The target was hydrogenase assembly protein HupF, from bacteria.

Target sequence: MCLAIPAKVIELAQDMATVEVGGVHRRISTLMVPELELGDYVITHAGFALHKVQEDDALASLELLRELTEKVPQEGTGE

Starting antibody Fv (H: marks heavy-chain residues, L: light-chain residues and no prefix the target's, each chain numbered sequentially): VH: QVQLQESGPGLVKPSETLSLTCTVSGSSVEHNMWHWVRQPPGKGLEGLGVIAPKGSTKYNSALMSRVTISKDNSKSQVSLKMSSLTAADTAVYYCARFNVLEQPMVWGQGTTVTVSS VL: DIQMTQSPSSLSASLGDRVTISCSASQGDDLHLNWYQQKPDGTVKLLIYYGSSLGSGVPSRFSGSGSGTDYTLTISSLQPEDIATYYCQQQLGMPATFGGGTKLEIK

Co-folded model of the target and the binder:
Amino acid sequence: MCLAIPAKVIELAQDMATVEVGGVHRRISTLMVPELELGDYVITHAGFALHKVQEDDALASLELLRELTEKVPQEGTGE
Amino acid sequence: QVQLQESGPGLVKPSETLSLTCTVSGSSVEHNMWHWVRQPPGKGLEGLGVIAPKGSTKYNSALMSRVTISKDNSKSQVSLKMSSLTAADTAVYYCARFNVLEQPMVWGQGTTVTVSS
Amino acid sequence: DIQMTQSPSSLSASLGDRVTISCSASQGDDLHLNWYQQKPDGTVKLLIYYGSSLGSGVPSRFSGSGSGTDYTLTISSLQPEDIATYYCQQQLGMPATFGGGTKLEIK
Repeated sequence: MCLAIPAKVIELAQDMATVEVGGVHRRISTLMVPELELGDYVITHAGFALHKVQEDDALASLELLRELTEKVPQEGTGE
Repeated sequence: QVQLQESGPGLVKPSETLSLTCTVSGSSVEHNMWHWVRQPPGKGLEGLGVIAPKGSTKYNSALMSRVTISKDNSKSQVSLKMSSLTAADTAVYYCARFNVLEQPMVWGQGTTVTVSS
Repeated sequence: DIQMTQSPSSLSASLGDRVTISCSASQGDDLHLNWYQQKPDGTVKLLIYYGSSLGSGVPSRFSGSGSGTDYTLTISSLQPEDIATYYCQQQLGMPATFGGGTKLEIK
């Protein structure tokens, strides 16, 4: 299993979403995962959401990334 | 080896509905995104719409009232229906496979549709 | 829909010239931008995908660059077989949309 970095859905409109990883925002297509909701975690590739991941798995993956980069995992939203 | 073959009527009358089928071999219909694209004579390429693995569709906004894309995973087919045809709909019609995890689209050979009385 | 503006609409160049074609999107980021070549016989071939990746069997004289909304196709040394119309295409904001094309001729 390849380790993929999950992104959190912070905005949704029609077939697009804004997702966030470590304070970085990206626009992605949700056409492959129409069931996405705000706050879900997704694996993305090439500008597309591929599938949802369970929150526990997403948080574990993000914690591993934080340990590797020594960064604070709590990025504010709304900035 | 992925192969896409478009089929349908070559000549259709105005006001009728166009039905085209893309028959797919060497690839899953279920797990890919499928596009329909057309090119009128002497003009550029125009995307008509797409169907995603879970059945979600998105259509060209200028044509969305007339276009329906569907698929049948068990028959390995992707279909295009376009209603209310006019002479402006005369074009070569292509289907194409897009796999997000691989190189971009694999195109069919195209099928010519003429809309004429 | 994302509008793709392609320039120039036509271009004449000499064999061996460096040719550059531009493509600009009305919006978006990471557009998954492709370049296609359509020969005079109507055959369409993928040249560049994902902004800069070379398609299978495509000569290395073709290259793609750009990001965000602005992308460029470059032919480093024009060859006779490069007479064609070139189209950019984005695949992020569905449905996929194409530029209006650039007709390339040898003078």

All structures and outcomes were computed predictions, and none was confirmed by experiment.

## Trial 1: Light chain 53, 91 and 94

L:Ser53Asn, L:Gln91Ile and L:Met94Leu gave a predicted gain and became the current lead. In CDR-L3, L:Leu94 kept methionine's contact with Leu31 but lost Phe48, which L:Ile91, like the glutamine, only grazed. L:Asn53 stayed clear of the target, and L:Leu92 lost Met16. The contacts did not explain the gain, although isoleucine may have suited an aromatic neighbour better than a polar amide.

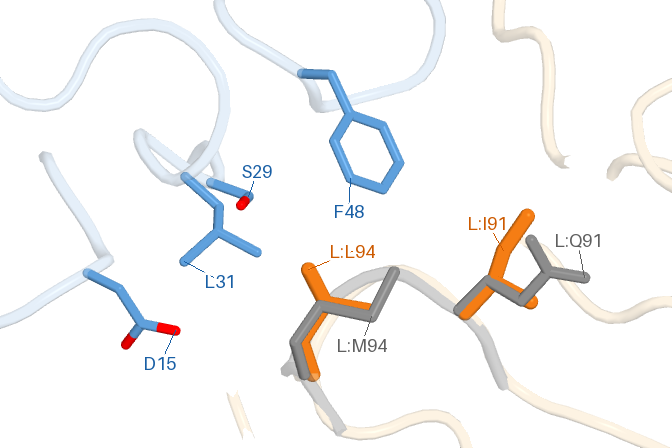
L:Met94Leu and L:Gln91Ile near Leu31 and Phe48, with old side chains gray, new ones orange and target residues blue. Only one of the repeated predictions is pictured each time, with dashes for its possible hydrogen bonds; the text goes by what most predictions agree on, which may be fewer bonds.

## Trial 2: Heavy chain 56, light chain 32 and 91

Predicted affinity decreased with H:Ser56Thr, L:His32Thr and L:Ile91Phe. H:Thr56 still lay against Leu31, L:Thr32 exchanged histidine's packing on Ala46 for a hydrogen bond to its backbone, and L:Phe91 reached Phe48. These apparently favorable contacts left the loss unexplained.

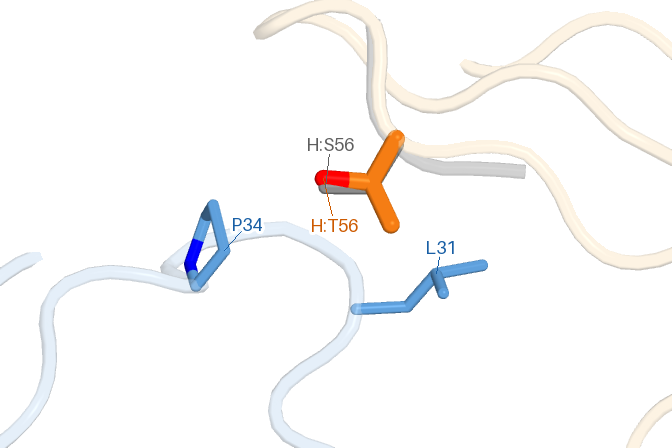
H:Ser56Thr beside Leu31 and Pro34.

## Trial 3: Heavy chain 50, 56 and 101

H:Val50Trp, H:Ser56Ile and H:Leu101Gln caused a large predicted loss, and the complex could not be modelled reliably. In the current lead, H:Val50 and H:Ser56 of CDR-H2 bordered Leu31, while H:Leu101 rested on His45 and Leu50. Larger side chains may have crowded Leu31.

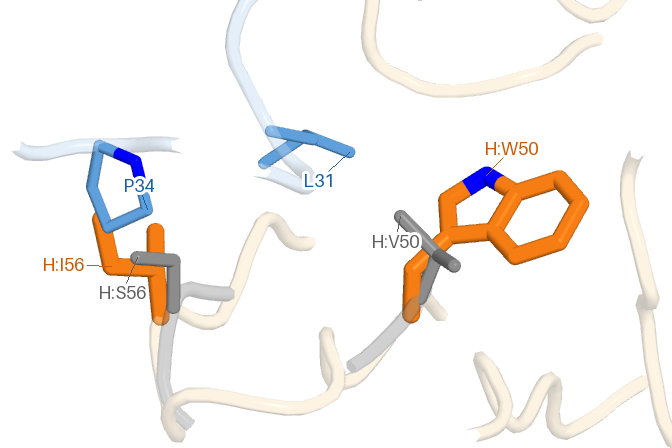
H:Ser56Ile and H:Val50Trp with Leu31 and Pro34.

## Trial 4: Heavy chain 33, light chain 92

With H:Met33Phe and L:Leu92Tyr, predicted affinity fell sharply. H:Phe33 in CDR-H1 retained methionine's partners, Leu31, Met32 and Phe48. L:Tyr92 extended leucine's Gly47 contact to Ala46 and Phe48 and hydrogen-bonded to the Ala46 backbone, but H:Ser56 lost Leu31. Rigid rings perhaps fitted less well than the aliphatic chains, despite touching more.

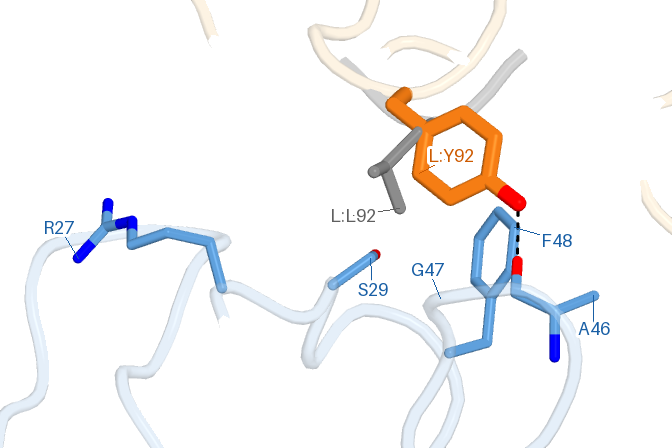
L:Leu92Tyr near Ala46, Gly47 and Phe48.

## Trial 5: Heavy chain 52, light chain 50

H:Ala52Arg with L:Tyr50Leu produced a large predicted loss and no dependable structure. H:Ala52 had sat against Leu31, and L:Tyr50 against Ala46. A long, charged arginine was plausibly a poor substitute for a methyl group at a nonpolar contact, though removing the tyrosine could also have contributed.

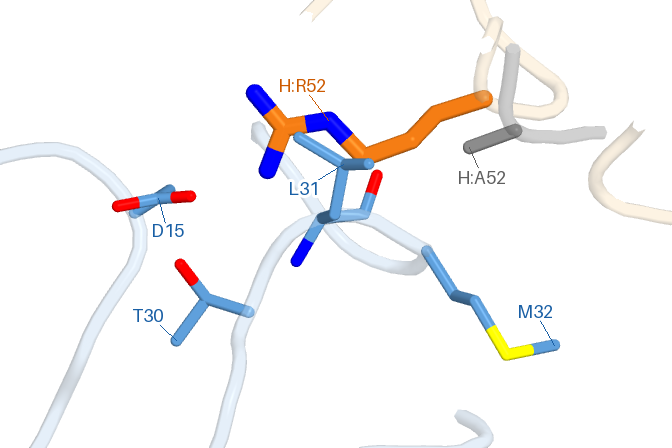
H:Ala52Arg laid onto the earlier design's pose, near Leu31 and Met32.

## Trial 6: Heavy chain 57, light chain 33 and 96

H:Thr57Phe, L:Leu33Val and L:Ala96Gly increased predicted affinity and joined the current lead. Position H:57 only brushed Leu31 before and after, and neither light-chain position held a steady contact. Elsewhere, L:Asp30 gained a salt bridge to Arg26, L:His32 hydrogen-bonded to the Gly47 backbone and L:Ile91 settled on Phe48, while H:Met33 lost Leu31. The benefit was probably indirect, through the seating of the loops.

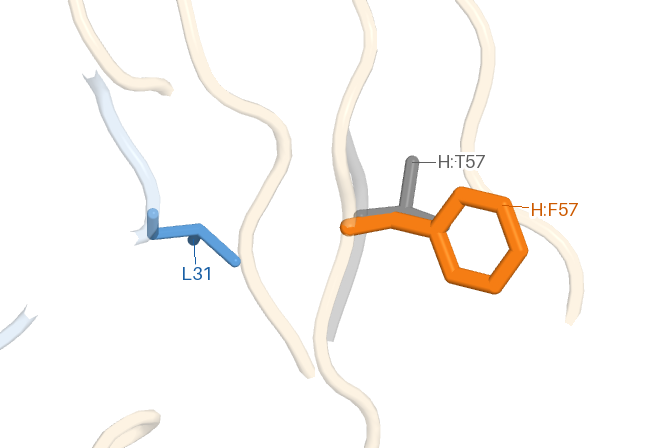
H:Thr57Phe beside Leu31.

## Trial 7: Heavy chain 100, light chain 91 and 94

A large predicted loss followed H:Val100Asn, L:Ile91Val and L:Leu94Trp, with no trustworthy binding mode. All three original residues had touched Phe48; H:Val100 in CDR-H3 also met His45 and Leu50, and L:Leu94 met Leu31. Making one polar, one smaller and one bulkier probably disrupted this hydrophobic cluster.

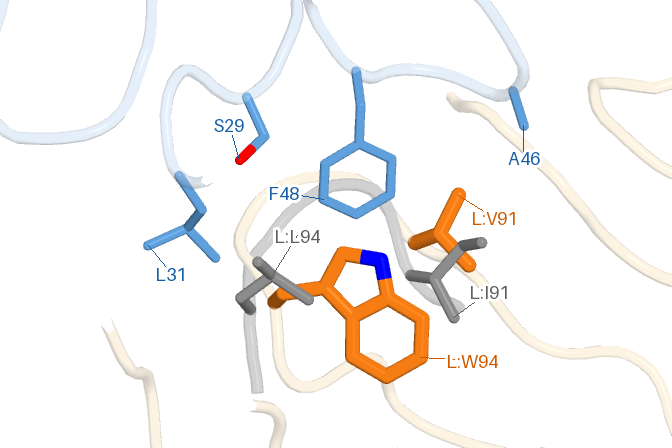
L:Leu94Trp and L:Ile91Val near Leu31 and Phe48.

## Trial 8: Heavy chain 53, light chain 92

H:Pro53Phe and L:Leu92Val lowered predicted affinity. Proline had packed against Met32 and leucine against Met16 and Arg27, whereas both replacements only skimmed the surface. H:Ser56 gained a hydrogen bond to the Leu31 backbone, but H:Lys58 lost its Leu31 contact. Looser packing was a likely cause.

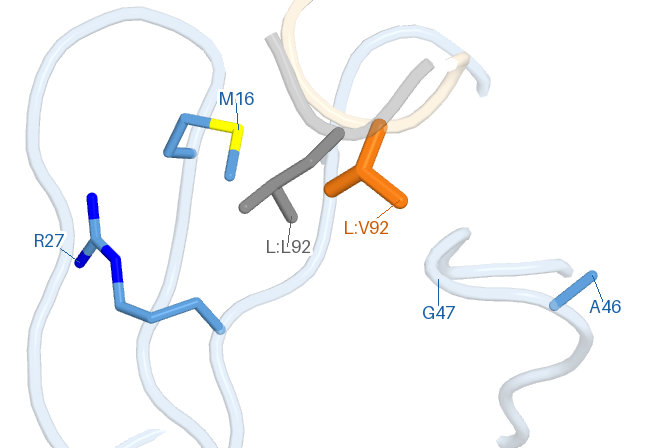
L:Leu92Val near Met16, Arg27 and Gly47.

## Trial 9: Heavy chain 101, light chain 32

H:Leu101Ser and L:His32Ile left predicted affinity essentially unchanged, and the current lead stayed. Serine gave up His45 and Leu50, while isoleucine kept Ala46 but could not reproduce histidine's hydrogen bond to Gly47. The Arg26 salt bridge also disappeared, and H:Phe98 picked up Met32 as H:Pro53 released it. The lost contacts seemed dispensable, or else were compensated.

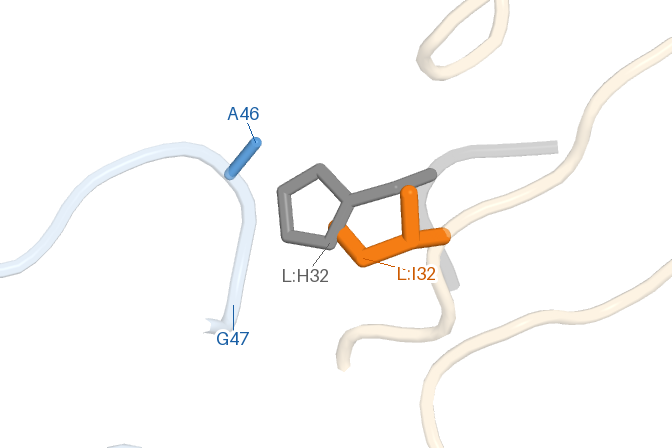
L:His32Ile beside Ala46 and Gly47.

## Trial 10: Light chain 50 and 92

L:Tyr50Arg and L:Leu92Trp made no appreciable predicted difference and were not kept. Arginine lay against Ala46 as tyrosine had. Tryptophan preserved the Met16 and Arg27 contacts and added packing and a backbone hydrogen bond at Gly47. H:Met33 regained Leu31, but L:His32 lost Ala46 and Gly47, and the Arg26 salt bridge broke, so the changes may have cancelled.

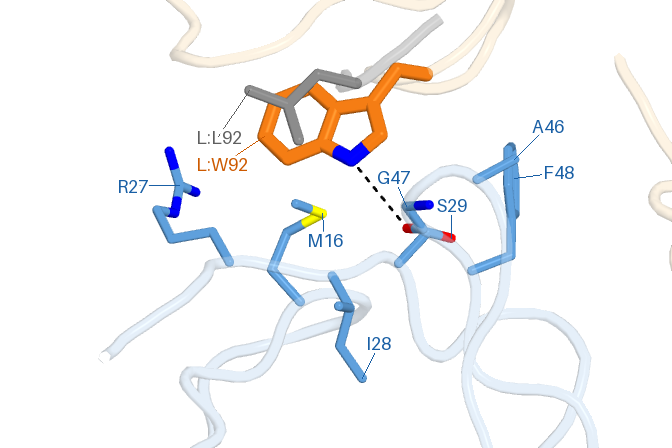
L:Leu92Trp near Met16, Arg27 and Gly47.

## Trial 11: Light chain 91 and 94

The pair L:Ile91Arg and L:Leu94Phe brought a predicted loss. Arginine traded packing on Phe48 for a hydrogen bond to the Ala46 backbone, while phenylalanine kept Leu31 and Phe48 and added Ser29. The hydrogen bond may not have repaid the cost of placing a charge beside a hydrophobic patch.

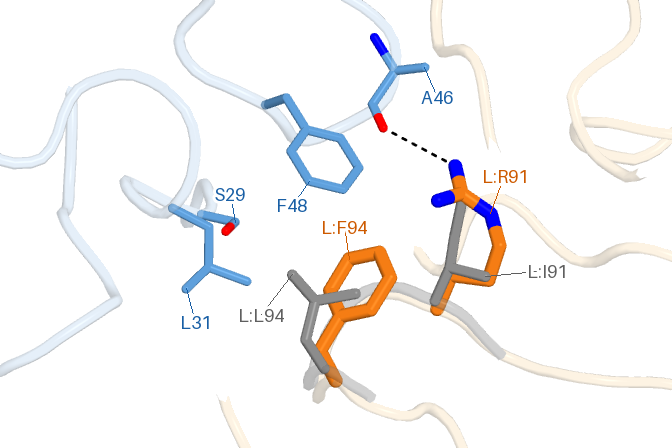
L:Leu94Phe and L:Ile91Arg with Ser29, Leu31, Ala46 and Phe48.

## Trial 12: Light chain 33, 91 and 94

L:Val33Leu, L:Ile91Gln and L:Leu94Met, all reversions to the starting sequence, decreased predicted affinity. Methionine matched leucine's contacts and L:33 remained off the target, but glutamine barely reached Phe48. The Arg26 salt bridge, the Gly47 hydrogen bond and the contact of H:Leu101 with Leu50 vanished, although the H:Val100 backbone gained a hydrogen bond to His45. This was consistent with isoleucine suiting L:91, without isolating its contribution.

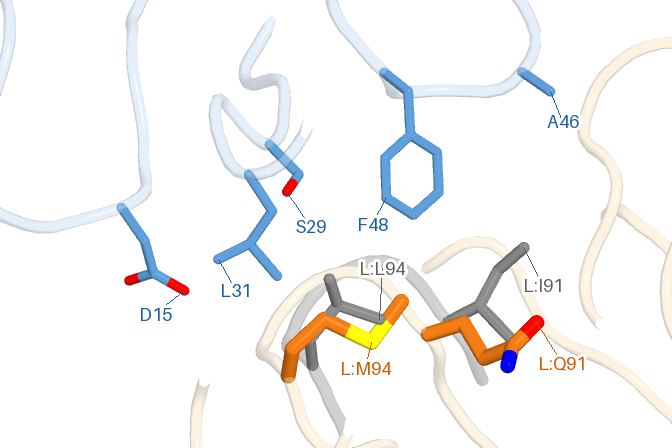
L:Leu94Met and L:Ile91Gln near Leu31 and Phe48.

## Trial 13: Heavy chain 100, light chain 91 and 92

Predicted affinity dropped steeply with H:Val100Lys, L:Ile91Val and L:Leu92Glu, and the antibody could not be placed with confidence. Charged groups replaced the valine against His45, Phe48 and Leu50 and the leucine against Met16 and Arg27. Stripping water from those charges was probably costly, and the shorter L:Val91 may have covered Phe48 less well.

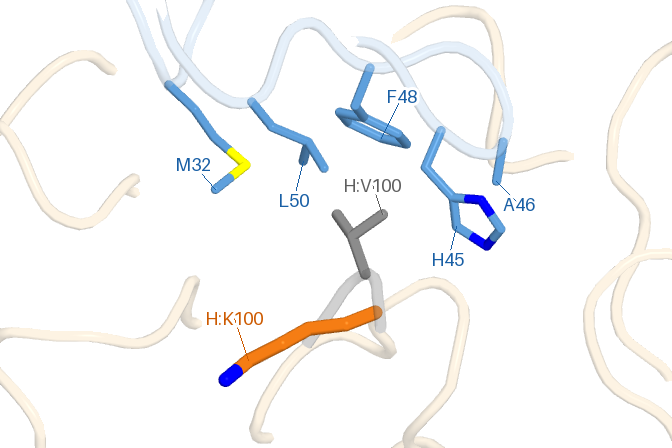
H:Val100Lys laid onto the earlier design's pose, near His45, Phe48 and Leu50.

## Trial 14: Heavy chain 33 and 100

H:Met33Leu and H:Val100Phe led to a large predicted loss. Leucine held Met32 but not Phe48. Phenylalanine kept valine's partners and added Met32, yet neighbouring H:Leu101 lost His45 and Leu50, and H:Lys58 lost Leu31. The site at H:100 seemed to need a compact shape as well as hydrophobicity.

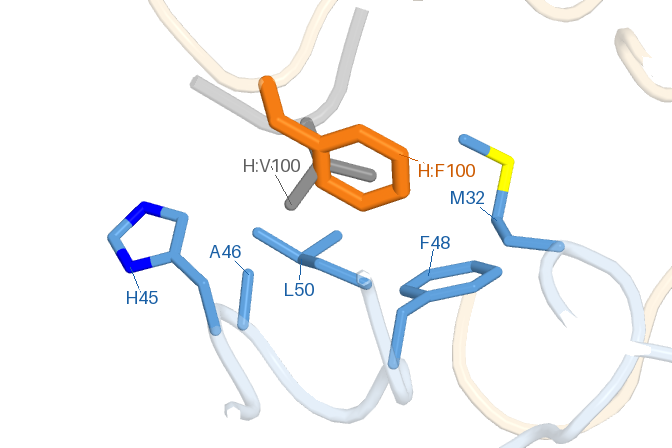
H:Val100Phe among Met32, His45, Phe48 and Leu50.

## Trial 15: Light chain 32 and 93

L:His32Thr and L:Gly93Tyr yielded a predicted gain and entered the current lead. Threonine replaced histidine's Ala46 packing and Gly47 hydrogen bond with a bond to the Ala46 backbone. Tyrosine reached Met16, where glycine had made no steady contact. H:Met33 lost Phe48 and L:Leu92 lost Arg27. The ring against methionine was a plausible benefit, and the same threonine's presence in trial 2 showed that its value could not be judged from one combination.

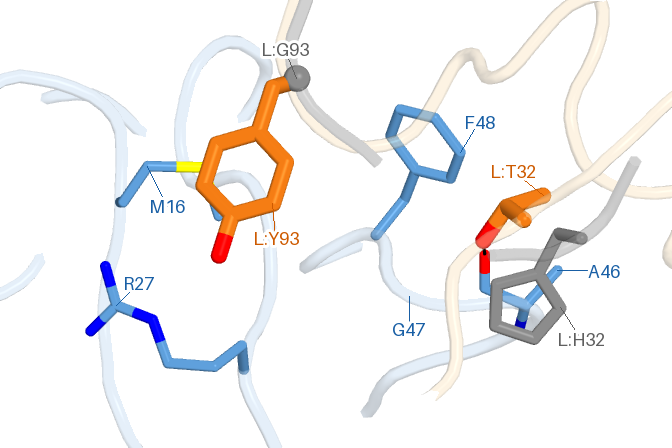
L:His32Thr and L:Gly93Tyr with Met16, Ala46 and Gly47.

## Trial 16: Heavy chain 33 and 100, light chain 93

For H:Met33Tyr, H:Val100Phe and L:Tyr93Met, the predicted loss was large and no reliable complex emerged. Rings replaced the methionine against Leu31 and Met32 and the valine against Phe48, while the ring on Met16 was removed. As in trials 4 and 14, aromatic bulk at H:33 or H:100 may have fitted badly.

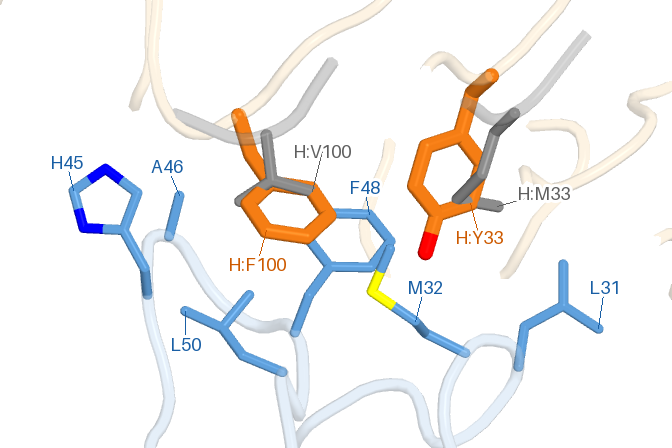
H:Val100Phe and H:Met33Tyr near Leu31, Met32 and Phe48.

## Trial 17: Heavy chain 53 and 56, light chain 92

H:Pro53Ser, H:Ser56Thr and L:Leu92Asp greatly reduced predicted affinity. Serine abandoned Met32, and aspartate merely grazed Met16 and Ser29 where leucine had packed against Met16, Ile28 and Gly47. H:Thr56 added Pro34 and a hydrogen bond to the Leu31 backbone, and H:Phe98 and H:Val100 reached Met32. These additions apparently could not offset the lost nonpolar packing.

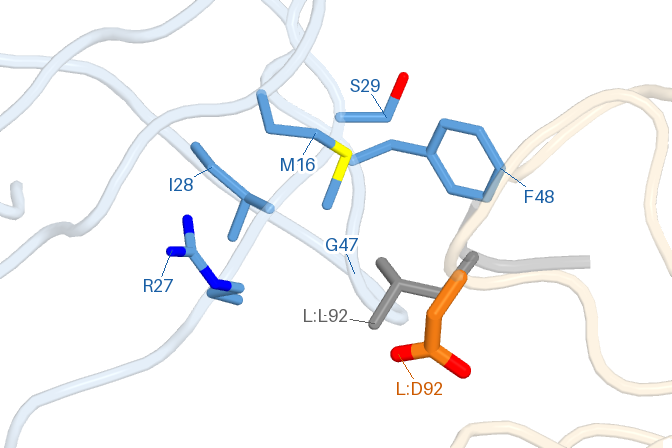
L:Leu92Asp near Met16, Ile28, Ser29 and Gly47.

## Trial 18: Heavy chain 50 and 56, light chain 91

H:Val50Phe, H:Ser56Ile and L:Ile91Trp gave a large predicted loss, without a credible docked structure. Each enlarged a residue next to Leu31 or Phe48. The resemblance to trial 3 suggested limited room around Leu31, although tryptophan could also have crowded Phe48.

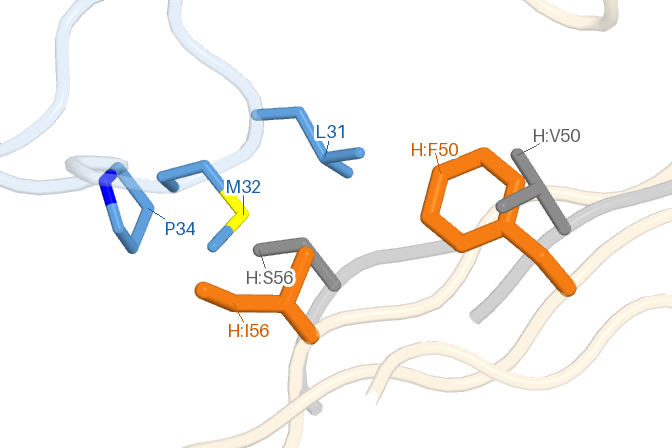
H:Ser56Ile and H:Val50Phe with Leu31, Met32 and Pro34.

## The final design

The best design came from trial 15. It carried H:Thr57Phe, L:His32Thr, L:Leu33Val, L:Ser53Asn, L:Gln91Ile, L:Gly93Tyr, L:Met94Leu and L:Ala96Gly, with a confidently modelled interface and a large predicted gain over the start.

Final sequence: VH: QVQLQESGPGLVKPSETLSLTCTVSGSSVEHNMWHWVRQPPGKGLEGLGVIAPKGSFKYNSALMSRVTISKDNSKSQVSLKMSSLTAADTAVYYCARFNVLEQPMVWGQGTTVTVSS VL: DIQMTQSPSSLSASLGDRVTISCSASQGDDLTVNWYQQKPDGTVKLLIYYGSNLGSGVPSRFSGSGSGTDYTLTISSLQPEDIATYYCQQILYLPGTFGGGTKLEIK

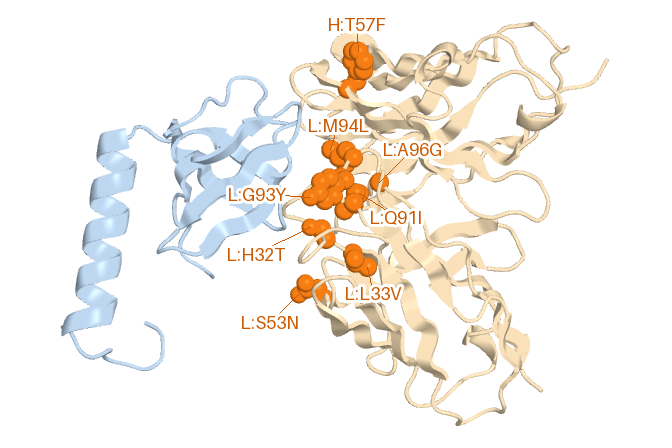
The final complex, with the target pale blue, the binder pale orange and side chains that differ from the start as orange spheres.

The predictions favored close, moderately sized hydrophobic packing around the target's Phe48 and Leu31. H:Phe98, H:Val100, L:Ile91 and L:Leu94 surrounded Phe48, while H:Met33, H:Ala52, H:Pro53 and H:Ser56 covered Leu31 and Met32. Toward the edges, L:Leu92 and L:Tyr93 met Met16, L:Thr32 hydrogen-bonded to the Ala46 backbone, and H:Lys54 and H:Lys58 formed salt bridges with Glu35 and Asp15, although these lysines were never varied.

Because mutations always came in groups, preferences at single positions remained inferences. The predictions favored keeping a flexible methionine at H:33, proline at H:53, small residues at H:50, H:52 and H:56, and compact aliphatic chains at H:100, L:91 and L:94. H:101, L:32 and L:50 appeared more tolerant, and L:92 accepted tryptophan in one combination. They disfavored acids at L:92, charged or polar groups against Phe48, and added bulk around Leu31 or Phe48, even where it created new contacts.